# Shaping a minibinder against an alpha/beta hydrolase

The surface this minibinder covers on its target, an alpha/beta hydrolase, is a stretch of beta strands and the loops around them, with a mix of aromatic, polar and charged side chains. The binder is a helical protein of 91 residues, and the target sequence may represent just one domain of the full protein.

Target: MPTTTPITSYAVMYSANNFPPRIWLKNADKFIGQAVFVRNADPLPADNLTNGQVNLFYRLADFQHILDVLRHEQPVYLLFNGSGGGSENAIMTGSEMVGEGE

Starting binder: DEEEEERRQPLTPEQRRELRRMARQLERLLRSGKLSPELQQDARALLQAIRRMLASGGTYDPNEPELFDMRNNFKHVMQSAAREMAAAAAQ

This is the structural model for those sequences.
Amino acid sequence: MPTTTPITSYAVMYSANNFPPRIWLKNADKFIGQAVFVRNADPLPADNLTNGQVNLFYRLADFQHILDVLRHEQPVYLLFNGSGGGSENAIMTGSEMVGEGE
Amino acid sequence: DEEEEERRQPLTPEQRRELRRMARQLERLLRSGKLSPELQQDARALLQAIRRMLASGGTYDPNEPELFDMRNNFKHVMQSAAREMAAAAAQ
């Protein structure tokens, strides 16, 4: 069953060791999932759902882009269509007013 | 933060068993001598974090990613170790 859940806050976990950087996502003060930014040399894991909480996997090259969406856009949603490779899961925006940011 | 402390709850017996199992697996992996220096450092850091959680009165905040993140980091270490060992065996 696809879900779309508002993201109302986030936290960046950019570890100083070799663990991938992560952005932790919350809806109304509850953790709902994370974006994990995998180093280029590592295989990209499949997205998954554990206990109602989502892992989305992006490449490290996408880190700033995803952070920019979270910092600058409202509303923002966590879209989860399914576990495994090939499912279209996303951090996505709602409709935007043209012209606010050029 | 007082609200954050009020949300903290004891680890369940199942959660404690899971953390102990993860710690034992990391200890075995570290003793194997088969890890690259970088992965060994990551495994030690994770093992230390697990031990701190078990020792600190054994509480967590269910609204925070603490256990979820620890489980994912454990999977990352175990999968990375398996890939390193497979690559070495293929040489």
């Amino acid at each position: 069953m696809p879900t779309t859940t508002p993201i109302t806050s986030y936290a960046v976990m950019y570890s100083a060791n070799n663990f991938p950087p992560r952005i932790w996502l919350k809806n109304a003060d509850k953790f709902i999932g994370q974006a994990v930014f995998v180093r280029n040399a590592d295989p990209l894991p499949a997205d998954n759902l554990t206990n109602g909480q989502v892992n989305l996997f992006y490449r490290l090259a996408d880190f700033q882009h995803i952070l920019d969406v979270l910092r600058h856009e409202q509303p923002v949603y966590l879209l989860f269509n399914g576990s495994g490779g090939g499912s279209e899961n996303a951090i996505m925006t709602g409709s935007e007013m043209v012209g606010e940011g050029e | 933060d007082e609200e954050e402390e009020e949300r903290r709850q004891p680890l369940t017996p199942e959660q404690r068993r899971e953390l102990r199992r993860m710690a034992r697996q990391l200890e075995r992996l570290l003793r194997s001598g088969k890890l690259s220096p970088e992965l060994q450092q990551d495994a030690r850091a994770l093992l230390q974090a697990i031990r701190r959680m078990l020792a600190s009165g054994g509480t967590y905040d269910p609204n925070e990613p603490e256990l979820f993140d620890m489980r994912n980091n454990f999977k990352h270490v175990m999968q990375s170790a398996a890939r390193e060992m497979a690559a070495a065996a293929a040489q």

Nothing here has been tested at the bench: the structures and all changes in binding are a model's predictions. Each design makes one or two swaps in the template, meaning the best binder so far, and is judged against it. The first template is the starting binder, which cannot be placed on the target with any confidence.

1. Asn63Ser changes a binder loop, and His76Leu changes helix 4. With the template unplaced, neither original residue has known contacts. The pair gives a predicted loss. The variant has no reliable position either, so there is no interface to explain the result.

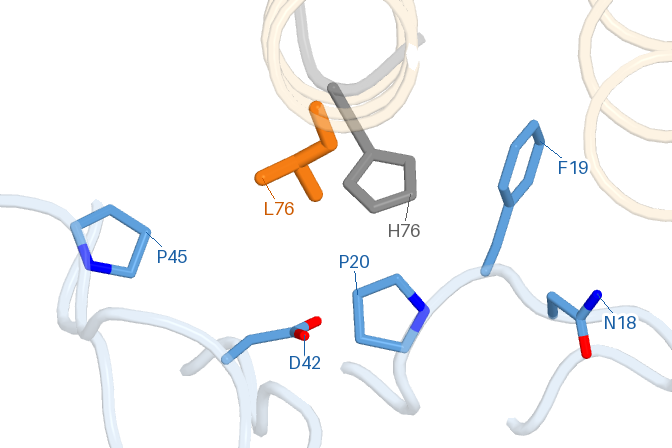
His76Leu near target Asn18, Phe19 and Pro20, with the old side chain in gray, the new one in orange and target residues in blue. The close-ups each come from a single predicted structure, whose polar contacts are dashed; the description keeps to bonds found in a majority of the models.

2. Asp42Glu lengthens an acidic side chain in binder helix 3, while Phe68Leu replaces a ring in helix 4 with a smaller, branched group. Predicted binding falls. How the two proteins meet remains uncertain, and both swaps are dropped.

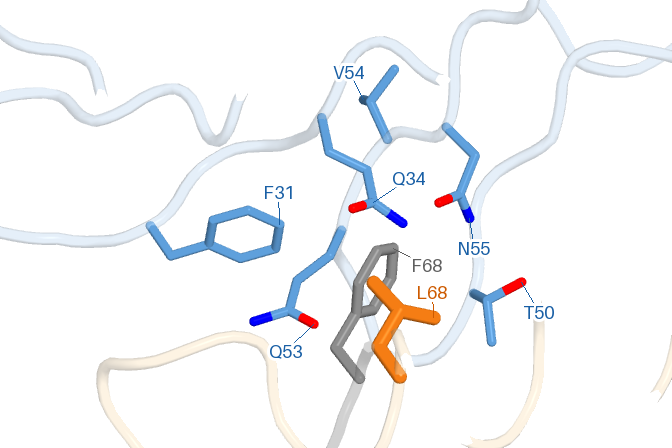
Phe68Leu beside target Phe31, Gln34, Gln53 and Asn55.

3. Pro65Leu and Arg83Val put aliphatic side chains at distant points on binder helix 4, replacing a rigid proline and a positive charge. The outcome is a predicted loss, and the added hydrophobic surface brings no dependable placement.

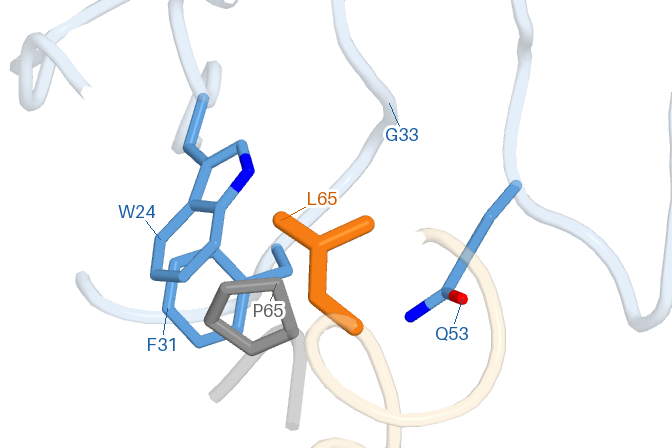
Pro65Leu with target Trp24, Phe31 and Gln53.

4. Asp42Glu returns, now with Ala45Arg, placing long side chains of opposite charge about a turn apart on binder helix 3. The model predicts a loss. Such residues can pair along a helix, but without a trustworthy complex their effect here cannot be read.

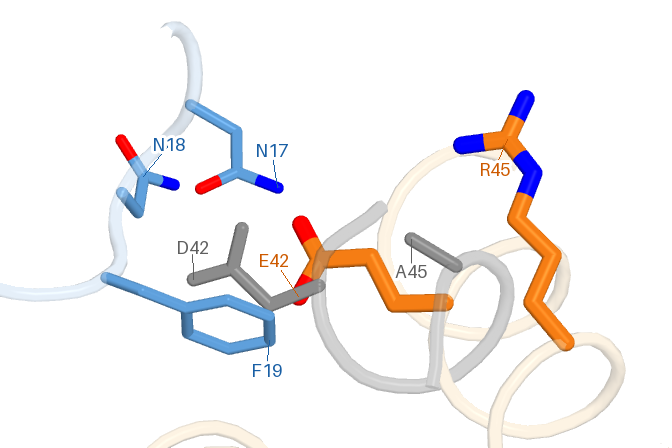
Asp42Glu and Ala45Arg next to target Asn17, Asn18 and Phe19.

5. Glu64Asp, alone, shortens a binder loop side chain by one carbon and keeps its negative charge. This comes out as a predicted loss. Reach may matter here, though the binder is still unplaced and no contact can confirm it.

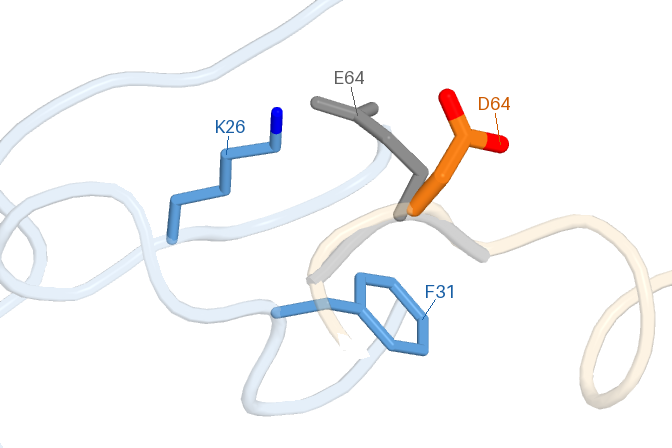
Glu64Asp alongside target Lys26 and Phe31.

6. Phe68Met and Asp69Ser alter neighbors on binder helix 4, trading a ring for a flexible chain and an acid for a small hydroxyl group. Together they bring a predicted loss. There is again no credible docking, and their effects cannot be separated.

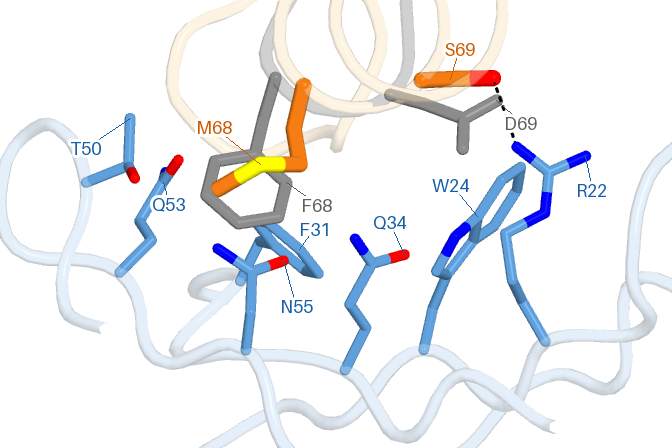
Phe68Met and Asp69Ser among target Arg22, Trp24, Phe31 and Asn55.

7. Asp69Val replaces that same binder acid with a branched hydrophobic residue. Binding is predicted to weaken, so the starting sequence remains the template. No contacts can be assigned, but losses in both the serine and valine designs would fit a useful role for the charge.

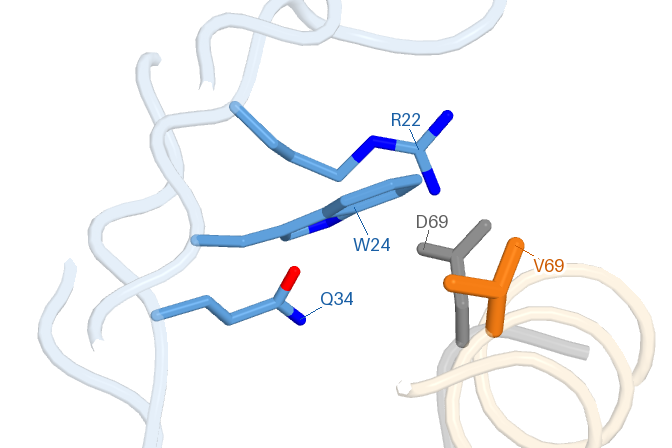
Asp69Val near target Arg22, Trp24 and Gln34.

8. His76Tyr gives binder helix 4 a larger aromatic side chain where histidine has no established partner. The result is a large predicted gain. The binder now takes a definite position, with its Tyr76 resting against target Phe19 and Pro20. Aromatic rings pack well on both phenylalanine and proline, so tyrosine probably anchors the binder to this loop in a way that the smaller, more polar histidine cannot. This design becomes the template.

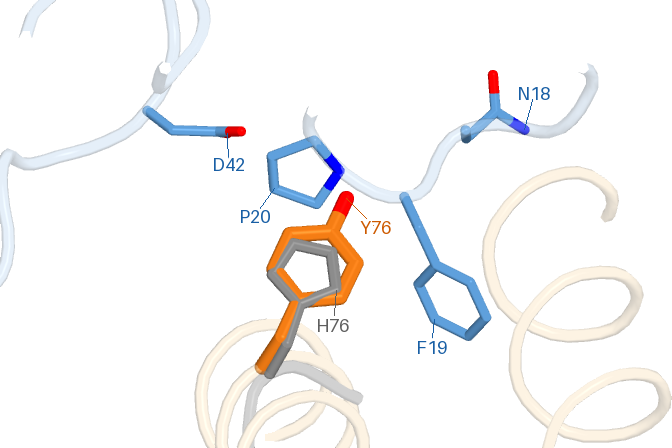
His76Tyr with target Asn18, Phe19 and Pro20.

9. Asp42Ser in helix 3 is paired with Asn63Tyr in the loop. Binder Asp42 lies against target Asn18 and Phe19 and hydrogen bonds to Asn18, including its backbone. Binder Asn63 touches target Lys30 and shares a backbone hydrogen bond with target Phe31. A predicted gain follows, and both swaps join the template. Ser42 keeps the backbone bond and the Phe19 contact, while Tyr63 repeats what asparagine did. Binder Glu38 and Gln41 also come into contact with target Asn18 and Asn17, respectively. A smaller residue at 42 may let helix 3 settle closer, although either swap could be responsible.

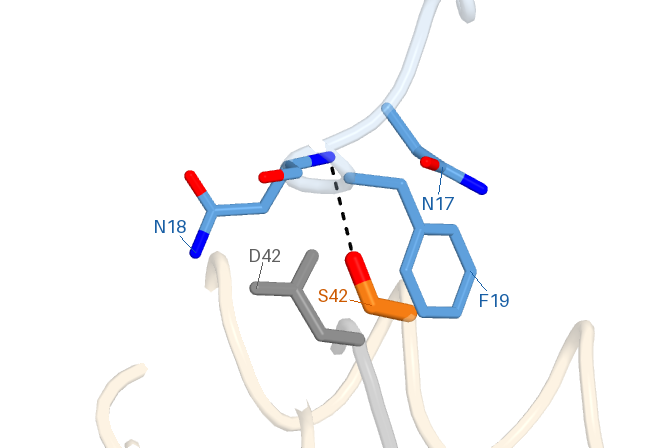
Asp42Ser beside target Asn17, Asn18 and Phe19.

10. Arg7Asn changes a helix 1 residue that forms a salt bridge with target Asp29. Tyr76Met changes the ring that covers target Asn18, Phe19 and Pro20 and hydrogen bonds to the Asn18 backbone. The predicted loss is large, and the binder can no longer be placed reliably. Methionine has neither ring nor hydroxyl, so design 8 makes it the likelier cause, though removing the arginine may contribute.

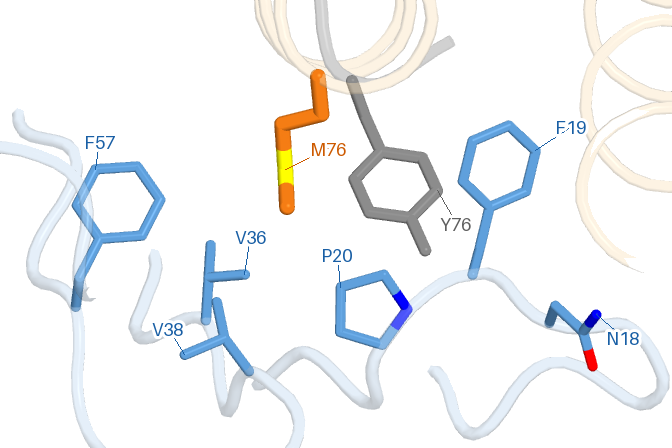
Tyr76Met near target Asn18, Phe19 and Pro20.

11. Phe68Tyr and Asn72Phe sit a turn apart on helix 4. Binder Phe68 nestles among target Phe31, Gln34, Gln53 and Asn55, and binder Asn72 hydrogen bonds to that same Asn55. The combination yields a predicted loss. Tyr68 takes up a hydrogen bond to target Asn55 and adds contact with target Thr50, while Phe72 reaches target Val36 and Phe57. These contacts look reasonable and do not explain the loss, though burying the new hydroxyl may carry a cost.

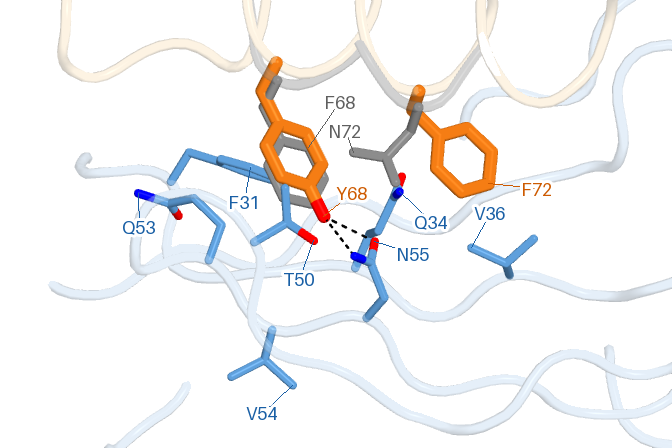
Phe68Tyr and Asn72Phe among target Phe31, Val36, Thr50 and Asn55.

12. Pro65Trp and Arg83Lys both fall on helix 4. Binder Pro65 rests on target Trp24 and Phe31, while binder Arg83 forms a salt bridge with the target's Asp42 and touches its Pro43. Predicted binding drops sharply, and the complex loses its defined arrangement. Since lysine keeps the positive charge, suspicion falls more on the bulky tryptophan, which may not fit where a compact proline starts the helix. The swaps are not tested separately.

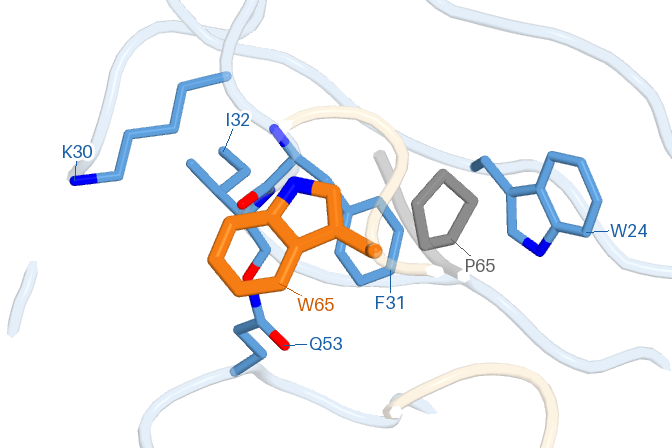
Pro65Trp, with the variant laid onto the earlier design's pose, near target Trp24, Lys30 and Phe31.

13. Gln41Arg in helix 3 accompanies Asn72Phe in helix 4. In the template, Gln41 touches target Asn17 and Asn72 hydrogen bonds to target Asn55. This pairing produces a predicted gain and is carried forward. Arg41 hydrogen bonds to target Asn17 and the backbone of target Ala16. Phe72 spreads across target Arg22, Val36, Asn55 and Phe57, plausibly covering a partly hydrophobic patch better than asparagine can. The salt bridge from binder Arg83 to target Asp42 disappears in this model. Design 11 also contains Phe72, so the partner swap makes the difference: Arg41 may help, Tyr68 may hurt, or both.

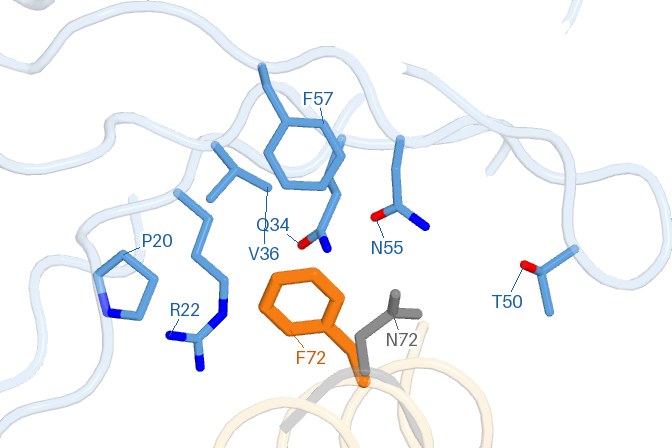
Asn72Phe with target Arg22, Val36, Asn55 and Phe57.

14. Asn73Asp puts a negative charge on a helix 4 residue that leans on target Phe19. It registers as a predicted loss. Asp73 keeps that contact and even forms a salt bridge with target Arg22, but binder Ser42 loses its bond to the target Asn18 backbone, and binder Phe72 shifts from target Asn55 toward Pro20. Stripping water from a carboxylate beside an aromatic ring may cost more than the salt bridge returns.

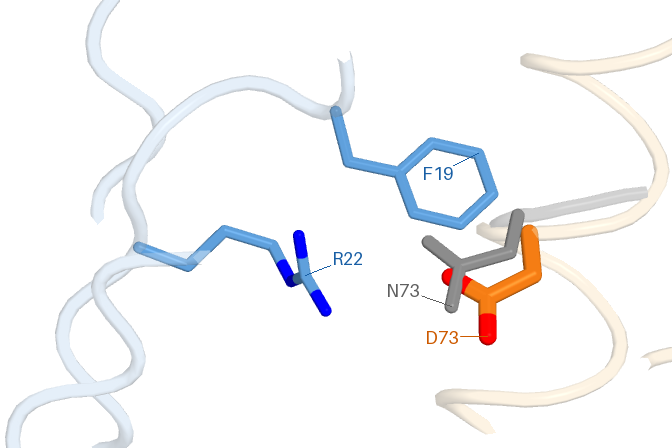
Asn73Asp alongside target Phe19 and Arg22.

15. Ala45Ile in helix 3 and Asn73Leu in helix 4 both add hydrophobic surface. Binder Ala45 only grazes target Asn17, and binder Asn73 contacts target Phe19. The model predicts a gain, and the template takes both swaps. Ile45 now presses on target Asn17 and Phe19, with Leu73 also against Phe19. Binder Ser42 trades its bond to the target Asn18 backbone for one to Asn17, and binder Val77 loses touch with Phe19. The two new side chains probably give that target ring a snugger nonpolar surround, though neither can be credited alone.

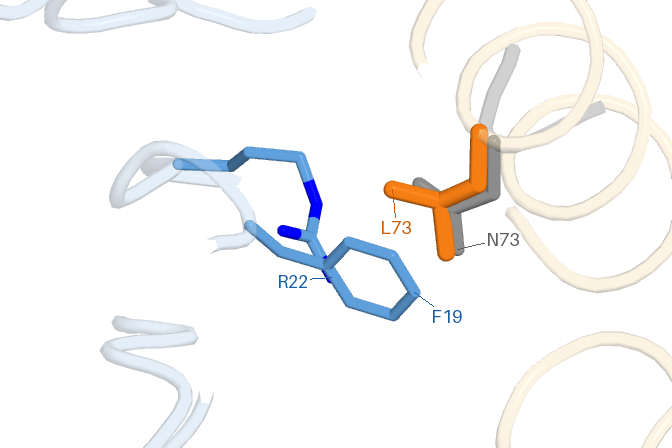
Asn73Leu next to target Phe19 and Arg22.

16. Glu38Ser shortens a helix 3 residue that just brushes target Asn18. Tyr63Leu replaces the loop residue that lies along target Asp29 and Lys30 and bonds to the backbone of target Phe31. The two amount to a predicted loss. Ser38 stays marginal, while Leu63 keeps the backbone bond and the Lys30 contact but misses Asp29. Binder Arg7 also loses its salt bridge to Asp29, and binder Arg41 and Phe72 lose packing against target Asn17 and Pro20, respectively. Tyrosine may help hold this edge of the interface together, but its role is not isolated.

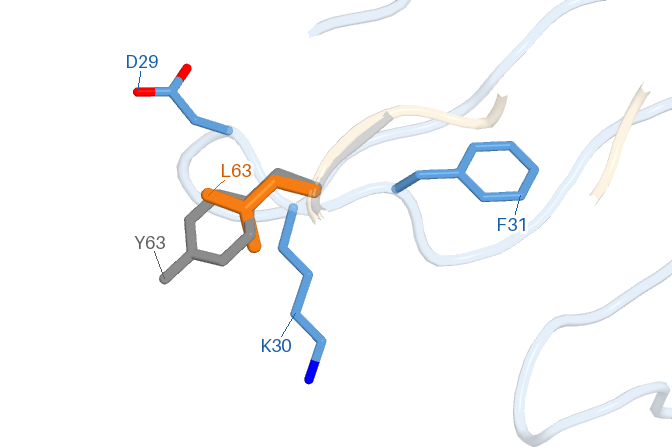
Tyr63Leu beside target Asp29, Lys30 and Phe31.

17. Arg7Asn is combined with Phe68Gln. Binder Arg7 pairs with target Asp29, and binder Phe68 sits among target Phe31, Gln34, Gln53 and Asn55. A large predicted loss results. Asn7 makes no lasting contact, Gln68 keeps only Phe31 and Gln53, and the backbone bond between binder Tyr63 and target Phe31 is gone. Removing a salt bridge and a broad ring together probably loosens this whole side of the interface.

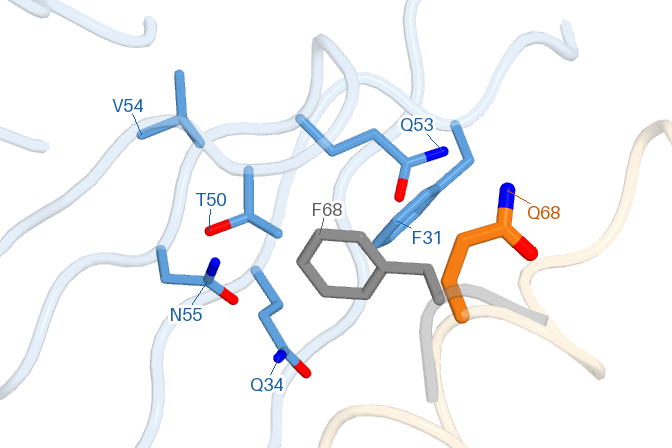
Phe68Gln among target Phe31, Gln34, Gln53 and Asn55.

18. Phe68Leu, on its own, changes the same helix 4 ring that meets target Phe31, Gln34, Gln53 and Asn55. Binding is expected to weaken. Leucine holds on to these partners except Gln34. Hydrophobic character alone seems insufficient, and a preference for a flat, nonpolar ring would also fit the designs with methionine, tyrosine and glutamine here, though each of those carries another swap.

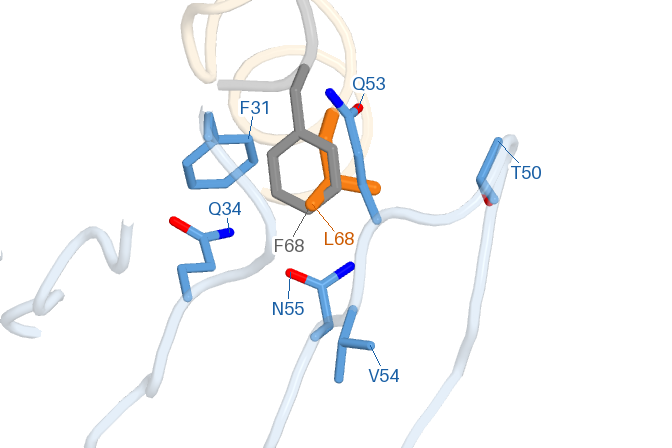
Phe68Leu with target Phe31, Gln34, Gln53 and Asn55.

19. Leu73Gly removes the helix 4 side chain that rests against target Phe19. The effect is a predicted loss. Glycine hardly reaches the ring, and although binder Val77 regains contact with it, binder Ser42 loses its hydrogen bond to target Asn17. Poorer cover for Phe19 is a likely reason, along with glycine's tendency to destabilize helices.

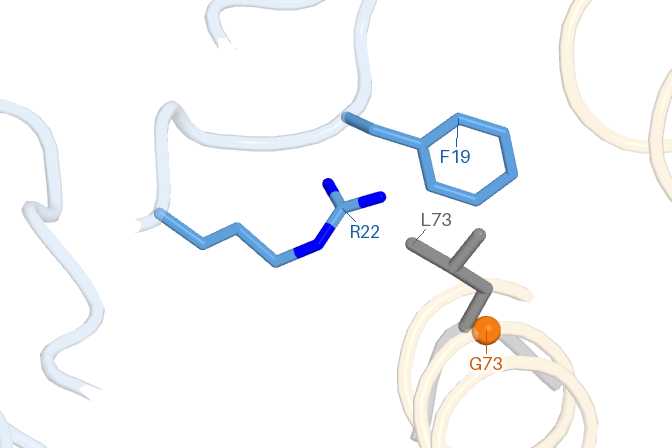
Leu73Gly near target Phe19 and Arg22.

The best binder overall is design 15, which carries Gln41Arg, Asp42Ser, Ala45Ile, Asn63Tyr, Asn72Phe, Asn73Leu and His76Tyr. It shows a large predicted gain over the start and has a confidently modelled interface.

Final binder: DEEEEERRQPLTPEQRRELRRMARQLERLLRSGKLSPELQRSARILLQAIRRMLASGGTYDPYEPELFDMRFLFKYVMQSAAREMAAAAAQ

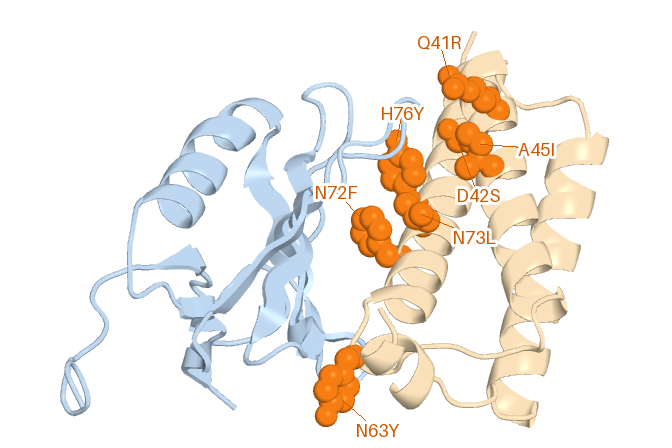
The whole final complex, with the target in pale blue, the binder in pale orange and the side chains that differ from the start as orange spheres.

Above all, the predictions favor a binder that wraps the target loop from Asn17 to Pro20. Binder position 76 calls for tyrosine, whose ring lies on target Phe19 and Pro20 and which hydrogen bonds to the Asn18 backbone. It is the only swap shown to give a predicted gain by itself. Hydrophobic Ile45 and Leu73 on the binder add cover for Phe19, its small Ser42 hydrogen bonds to target Asn17 and Asn18, and its Arg41 rests against Asn17. Each of these arrives with a second swap, so their individual worth is less certain.

Across the target's strands, the predictions favor rings from binder helix 4: compact Pro65 on target Trp24 and Phe31, Phe68 among target Phe31, Gln34, Gln53 and Asn55, and Phe72 over target Arg22, Val36 and Phe57, reaching to Pro20. Binder Tyr63 adds packing on target Asp29 and Lys30 and a backbone bond to Phe31. Complementary charges surround this core in the final model, pairing binder Arg7, Glu64, Asp69 and Arg83 with target Asp29, Lys26, Arg22 and Asp42, respectively.

The predictions argue against an acid or a glycine at binder position 73, against replacing Phe68 or Tyr76 and, more tentatively, against bulk at position 65 or disturbing the acids at 64 and 69. An extra salt bridge or hydrogen bond does not ensure a predicted gain on this surface, where the favored designs keep close, nonpolar packing around target Phe19 and Phe31.